# Antibody Fv edits against a Halosimplex Hsp20/alpha crystallin family protein

Target, a Halosimplex Hsp20/alpha crystallin family protein (possibly a single domain): MTQHPDHDVELYRDDGVYRVFVDLPGFDPEEIDVAWVHHRLTVSARRTGGPGSSRVFDHEVNVPRAVDTEAITATYREGVLDVELPVDPGESPPGRRIEIEK

Starting Fv, numbered sequentially along its heavy (H:) and light (L:) chains, with target residues left unprefixed: VH: EVQLVESGAEVKKPGSSVKVSCMASGGSFRISRVSWVRQAPGQGLEWMGGIPRFRGPANYAQKFQGRVTITADASTSTVYMELSSLRSEDTAVYYCAREKLWASDDTDHYYLDVWGQGTTVTVSS VL: QSALTQPASLSGSPGQSITISCSGSSSNNIDGNAVSWYQQHPGKAPKLIIYDVSKRPSGVSDRLSGSKSGTTASLTISGLQAEDEADYYCSSDEDSRTFVFGGGTKLTVL

Co-folded model of the target and the binder:
Amino acid sequence: MTQHPDHDVELYRDDGVYRVFVDLPGFDPEEIDVAWVHHRLTVSARRTGGPGSSRVFDHEVNVPRAVDTEAITATYREGVLDVELPVDPGESPPGRRIEIEK
Amino acid sequence: EVQLVESGAEVKKPGSSVKVSCMASGGSFRISRVSWVRQAPGQGLEWMGGIPRFRGPANYAQKFQGRVTITADASTSTVYMELSSLRSEDTAVYYCAREKLWASDDTDHYYLDVWGQGTTVTVSS
Amino acid sequence: QSALTQPASLSGSPGQSITISCSGSSSNNIDGNAVSWYQQHPGKAPKLIIYDVSKRPSGVSDRLSGSKSGTTASLTISGLQAEDEADYYCSSDEDSRTFVFGGGTKLTVL
């Protein structure tokens, strides 16, 4: 069970799609790295115009449901990273009915 | 720490409109989602609508559809609620509140974690 | 009016435990949804005290606890104190991003 931080990252869900918004003003898209690893969306950003280019943002968002990883998309507009993560249509919570003996 | 600050009290005549603002301080409002909730004197809380900023347009409770418009201004980190065709029954305190999502294995749950101080709107002849 | 039903008022003495119920209907079924609770003192804005049925935000006393069974959610306040005198609202989100509130419970401590 996971939750994103309050101020720079927001997680939403609409109609079978998770969306992650990251407030990342002042970067070029090539300075932002977005990856999906297992159940986590990772977002990092680094400045390339300074001495010794370094990572200045790094965050992980856990998404507890199965995601269609081949359908993940990302756009960066007006300083906001917008990642769309469709829920896998076949996903359901793992579980089965346990029969109770008399 | 995020705080939501609403515009000041309004006195309005029936048939007019009111526009209440909600501005965040102490945090980014650009990606936050905001609900509007009102409370008439001596009454309970009533959800009016909200704006899911990066998903599309605002959505509204059916009771207010057609009379309420919720908008956001990214450049000023401000959300607005405008209620038109005011009636005396619209006399209430109007709250803005930040929406949050808690996602789990079983359920997704939206809740209102930070509230503005409220804006009193009085509609009288 | 409200799809979530709460008792209109409850009272208790200091030190007692009290439980406020919030019951859904089949059309506003709490059974499949989480519930949040809000506390409102007179003249003040509501304050989130419980989310996701039983979770407390930072700064909320552990005397307040939440639970759910079937179509009923419950808020329990143990060790009742004068400052617990307030109005309490349960809420559930219906559909995608629509919220509904219970009618509210006025808690009196005496």

All structures and effects on binding described here were predicted computationally, and none was measured in a laboratory.

## Trial 1

Carrying D to I at position L:52, the modelled complex appeared about as stable as that of the starting design. Neither side chain at this CDR-L2 position touched the target consistently, which probably explained why losing the charge mattered little. The starting Fv remained the working design.

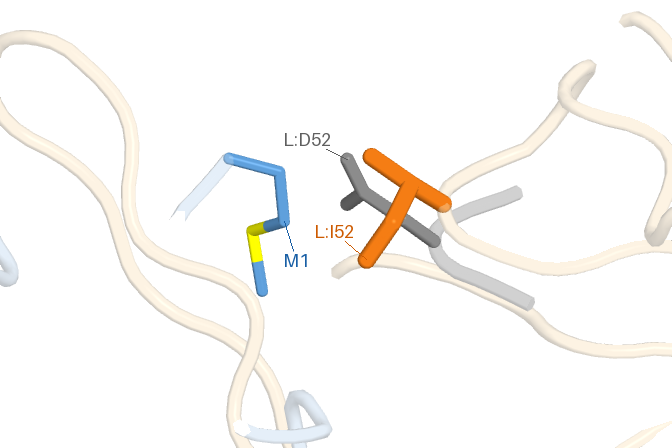
D to I at position L:52 near target M1, with the old side chain gray, the new one orange and the target blue. In every panel, a dashed line is a polar contact in that particular model; a bond that most other predictions lack is treated as absent in the text.

## Trial 2

Judged against the working design, R to F at position H:30 with D to S at position H:108 diminished predicted binding. H:R30 had formed a salt bridge with D23 and a hydrogen bond to the E78 backbone, while H:D108 had paired with R13 and hydrogen-bonded to Y18. Neither replacement could form a salt bridge, but the new complex could not be placed reliably, leaving the cause uncertain. Both edits were dropped.

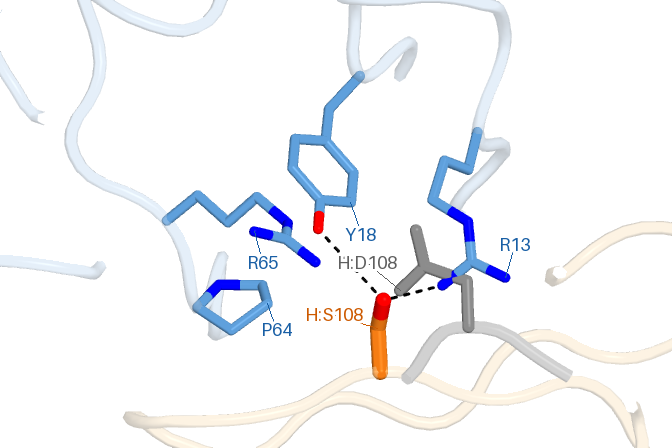
D to S at position H:108, with target R13, Y18, P64 and R65.

## Trial 3

With R to I at position L:97, the binder was predicted to rank alongside the working design. Isoleucine still lay against D14 but gave up the salt bridge, suggesting that this CDR-L3 ion pair contributed little. The edit was not retained.

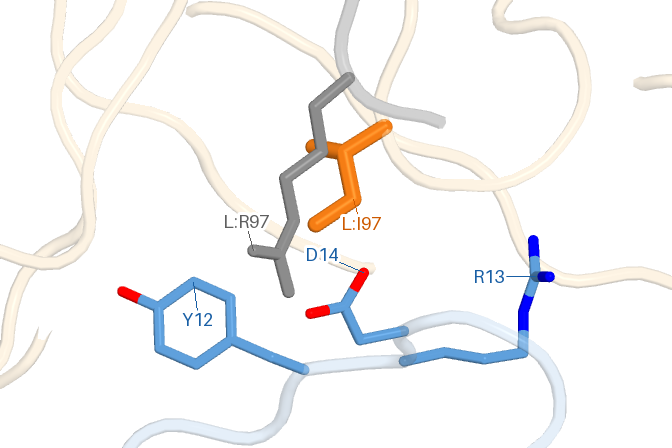
R to I at position L:97, with target Y12, R13 and D14.

## Trial 4

The computed outcome of P to F at position H:52 with A to V at position H:103 was improved engagement of the target. In CDR-H2, phenylalanine met Y12 and F21, where proline had made no lasting contact. In CDR-H3, valine kept alanine's contact with P64 and added L11, while H:S104 and H:T107 gained backbone hydrogen bonds to R65. The larger nonpolar side chains plausibly covered more hydrophobic surface, although their contributions were not separated. Both entered the working design.

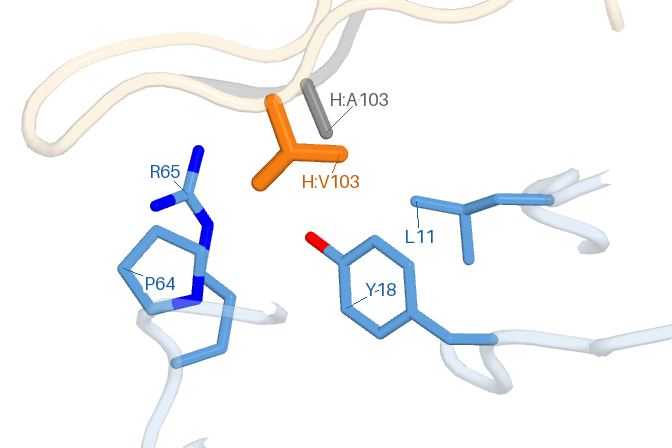
A to V at position H:103, with target L11, Y18, P64 and R65.

## Trial 5

According to the model, D to E at position L:93 likely enhanced binding. Aspartate had not engaged the target, whereas glutamate, longer by a methylene group, formed a salt bridge with R13. H:Y110 also settled against R13, H:V103 against Y18 and H:K100 against E10. The extra reach apparently outweighed the loss of salt bridges from H:D108 to R65 and from L:R97 to D14. The edit was carried forward.

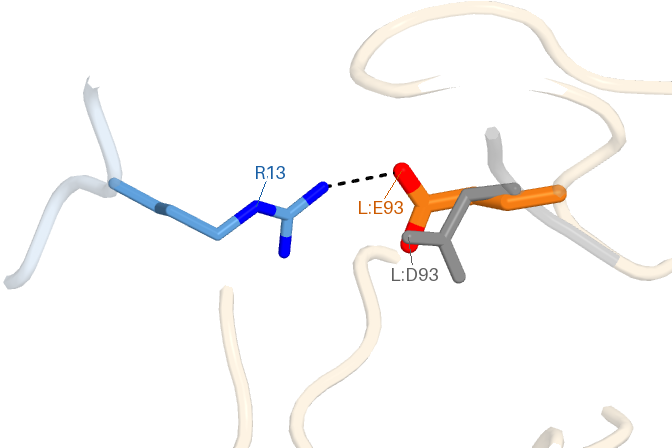
D to E at position L:93, with target R13.

## Trial 6

Carrying L to V at position H:101 and S to E at position H:104, the modelled complex appeared far less stable than that of the working design. Leucine had nestled among L11, Y12, R13 and Y18, but valine only grazed L11. Position H:104 lost its backbone hydrogen bond to R65, as did H:D105 and H:T107. A side chain too short to fill the site may have unsettled CDR-H3, though neither edit was tested alone. Both were discarded.

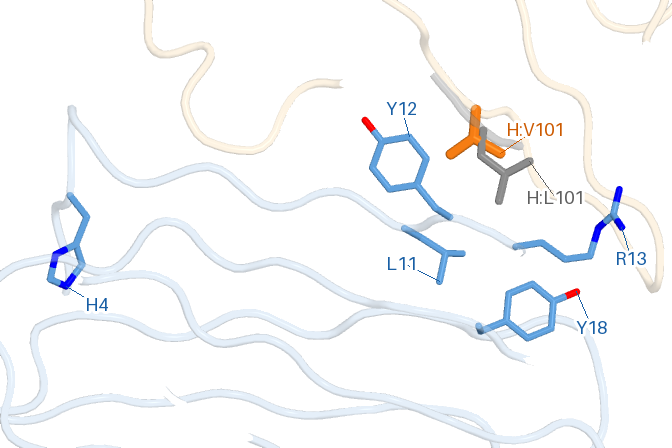
L to V at position H:101, with target H4, L11, Y12, R13 and Y18.

## Trial 7

Judged against the working design, L to F at position H:101 conferred no appreciable change in predicted binding. Phenylalanine preserved the contacts with L11, Y12, R13 and Y18, although H:V103 and H:D108 no longer rested against Y18. The site seemed to accept a ring without rewarding the added bulk, and leucine stayed.

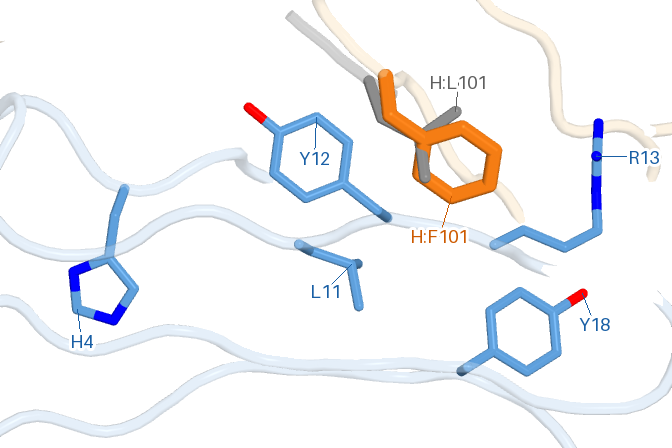
L to F at position H:101, with target H4, L11, Y12, R13 and Y18.

## Trial 8

With W to Y at position H:102, the binder was expected to rank level with the working design. Neither aromatic residue held a persistent contact in this comparison, consistent with a side chain pointing away from the main interface. Tryptophan was kept.

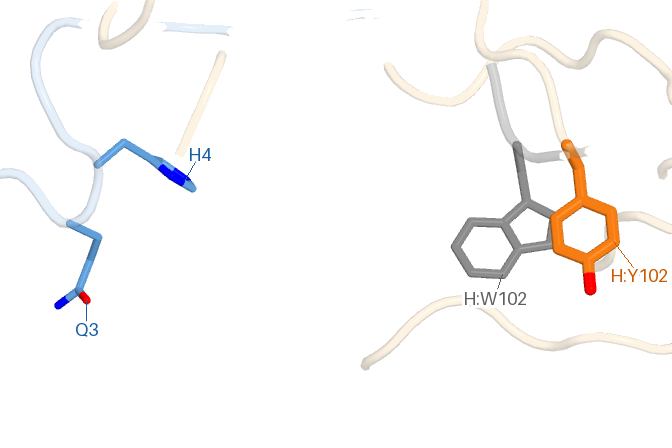
W to Y at position H:102, with target Q3 and H4.

## Trial 9

The computed outcome of S to A at position H:28 with R to Q at position L:97 was essentially unchanged engagement. Alanine removed the CDR-H1 hydrogen bond to D23. Glutamine hydrogen-bonded to the R13 backbone, where arginine had only brushed R13 and D14. These effects were presumably small or offsetting, and neither edit was adopted.

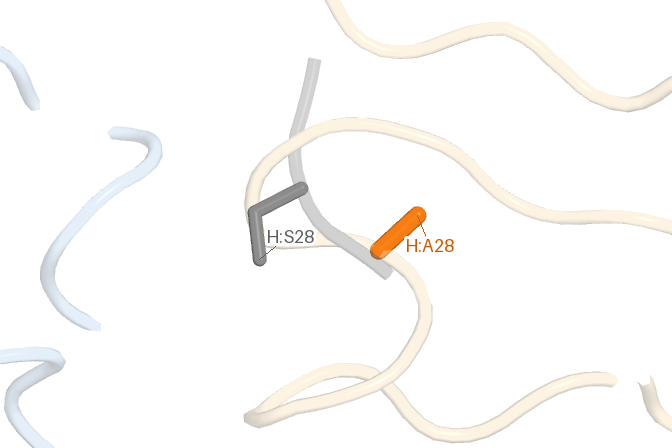
S to A at position H:28, with the old binder overlaid on the new pose and no target residue near enough to draw.

## Trial 10

According to the model, D to G at position H:108 with Y to N at position H:110 likely diminished binding greatly. Glycine lacked the salt bridge to R13 and the hydrogen bond to Y18, only skimming Y18 and P64. Asparagine reproduced neither tyrosine's packing against Y12 and R13 nor its hydrogen bond to the R13 backbone. Weakening the hold around R13 at both positions probably accounted for the loss, and the pair was rejected.

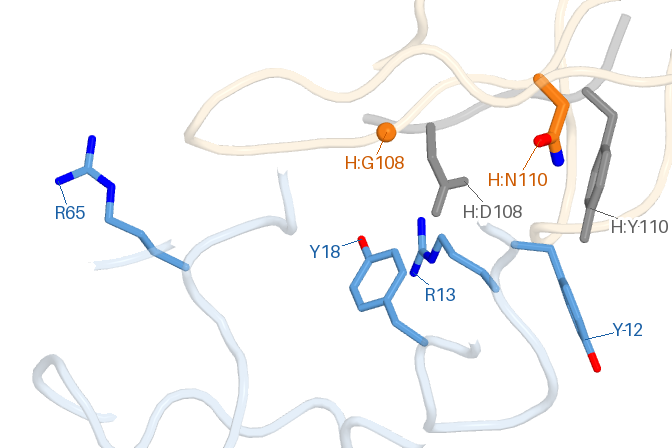
D to G at position H:108 and Y to N at position H:110, with target Y12, R13, Y18 and R65.

## Trial 11

Carrying S to N at position H:28 and S to D at position H:104, the modelled complex appeared as stable as that of the working design. Asparagine kept the hydrogen bond to D23 and added one to D8, without evident benefit. Aspartate preserved the backbone bond to R65, so negative charge at H:104 seemed unlikely by itself to explain trial 6. Neither edit was retained.

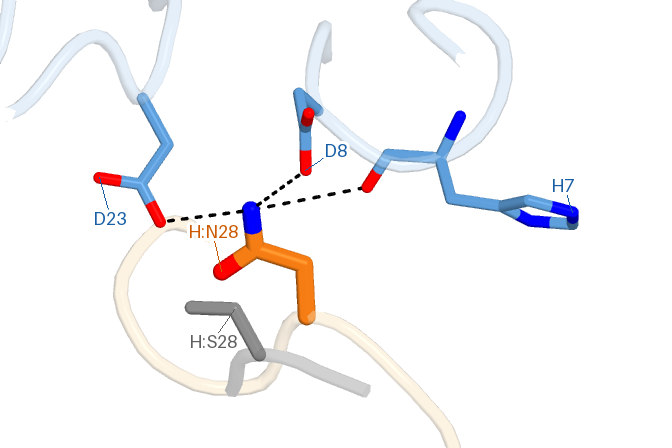
S to N at position H:28, with target H7, D8 and D23.

## Trial 12

Judged against the working design, E to N at position H:99 with D to G at position H:108 sharply reduced predicted binding. Position H:99 merely traded a marginal contact with E10 for one with Y12. Glycine lost the hold on R13 and Y18, and H:L101 and H:V103 also parted from Y18. Every variant lacking H:D108 had fared worse, suggesting an anchoring role, although each had carried a second edit. The working design was unchanged.

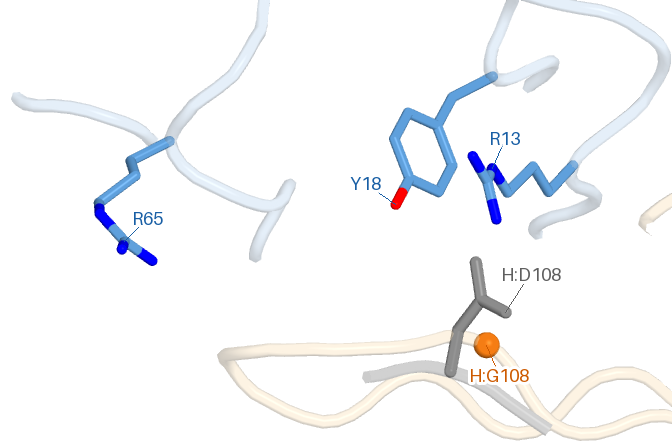
D to G at position H:108, with target R13, Y18 and R65.

## Trial 13

With R to V at position H:33 and D to S at position H:106, the binder was predicted to rank above the working design. Valine kept arginine's contact with Y12 and added E10, while serine, like aspartate, only skirted R65. H:I31 gained packing against D8, and H:V103 against R65. A compact side chain in CDR-H1 may have allowed a closer fit, but the gain could not be assigned to either edit. Both were carried forward.

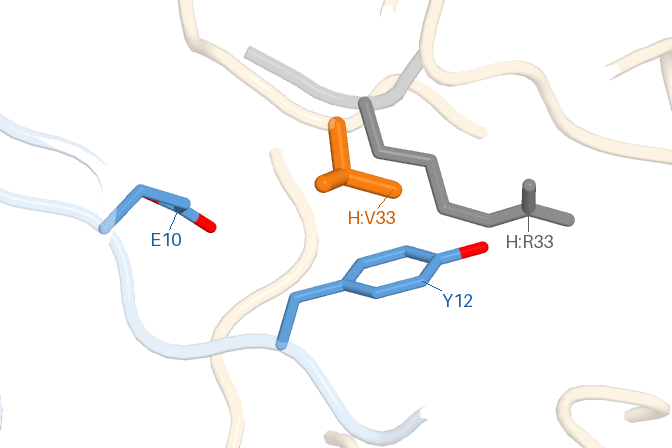
R to V at position H:33, with target E10 and Y12.

## Trial 14

The computed outcome of R to G at position H:55 with D to E at position H:105 was little change in engagement. H:R55 had lain against Y12, R19 and F21 and formed a salt bridge with D14, despite the nearby positive charge of R19. Glycine kept only faint contact with Y12 and R19, while H:E105 made a backbone hydrogen bond to R65, which aspartate had merely approached. Loss and gain may have balanced, and neither edit was kept.

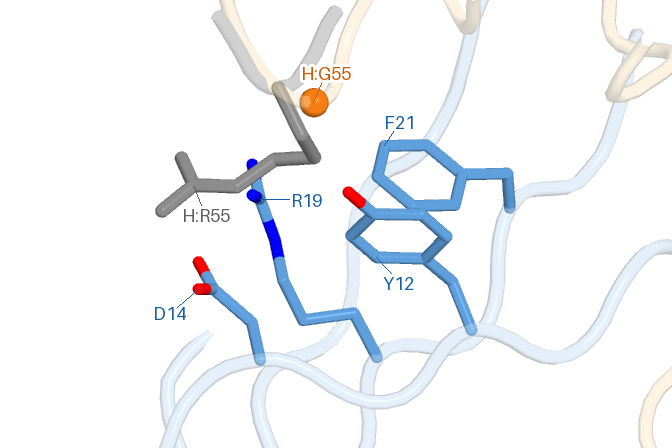
R to G at position H:55, with target Y12, D14, R19 and F21.

## Trial 15

According to the model, R to G at position H:55 alone likely diminished binding. Glycine made no sustained contact, suggesting that arginine's packing and its salt bridge with D14 outweighed any repulsion from R19. The comparison also implied that H:E105 had compensated in trial 14. Arginine was retained.

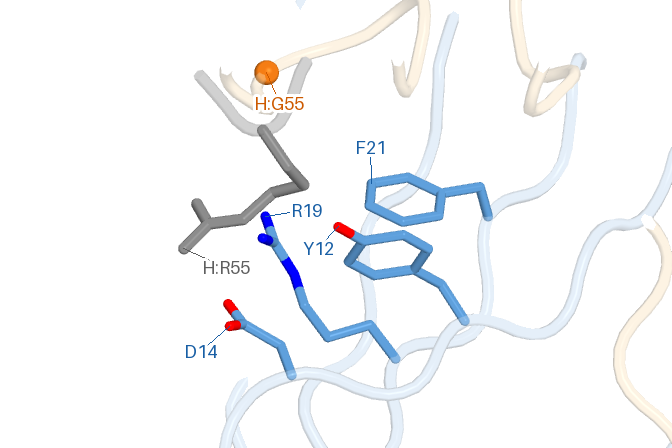
R to G at position H:55, with target Y12, D14, R19 and F21.

## Final design and target preferences

The best design combined the edits of trials 4, 5 and 13: VH: EVQLVESGAEVKKPGSSVKVSCMASGGSFRISVVSWVRQAPGQGLEWMGGIFRFRGPANYAQKFQGRVTITADASTSTVYMELSSLRSEDTAVYYCAREKLWVSDSTDHYYLDVWGQGTTVTVSS VL: QSALTQPASLSGSPGQSITISCSGSSSNNIDGNAVSWYQQHPGKAPKLIIYDVSKRPSGVSDRLSGSKSGTTASLTISGLQAEDEADYYCSSEEDSRTFVFGGGTKLTVL

It was predicted to bind far better than the starting Fv, with moderate confidence in the modelled interface.

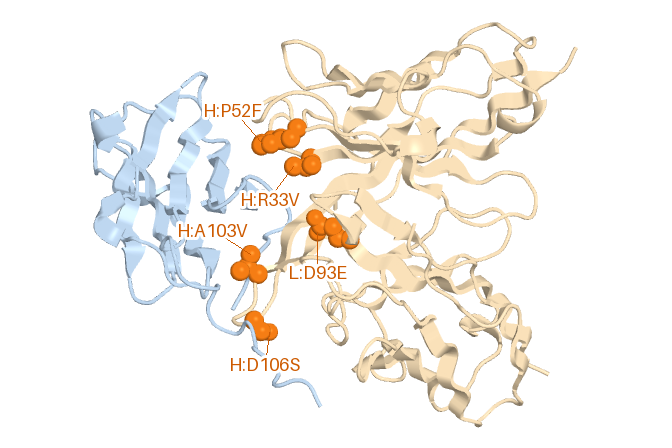
The final complex, with the target pale blue, the binder pale orange and side chains differing from the start as orange spheres.

The predictions favored nonpolar coverage of the target's strands. H:I31 spanned D8 to E10, F21 to D23 and V80, with H:V33 against E10 and Y12, H:F52 against Y12 and F21, and H:F54 against F21 and V80. Around L11 and Y18, they favored leucine or phenylalanine at H:101, with H:V103 extending to P64 and R65.

They also favored complementary charges around this patch. R13 was met by the acids H:D108 and L:E93, the latter needing glutamate's length, and by H:Y110. The basic H:R30, H:R53, H:R55 and H:K100 paired with D23, E78, D14 and E10, respectively, although only H:R55 was tested alone. Backbone hydrogen bonds tied CDR-H3 to R65, Q3 and H4.

Positions L:52, L:97, H:28 and H:102 tolerated the substitutions tried but offered no predicted gain. The predictions disfavored glycine alone at H:55 and paired edits that shortened H:101 or stripped away the side chains holding R13 and Y18.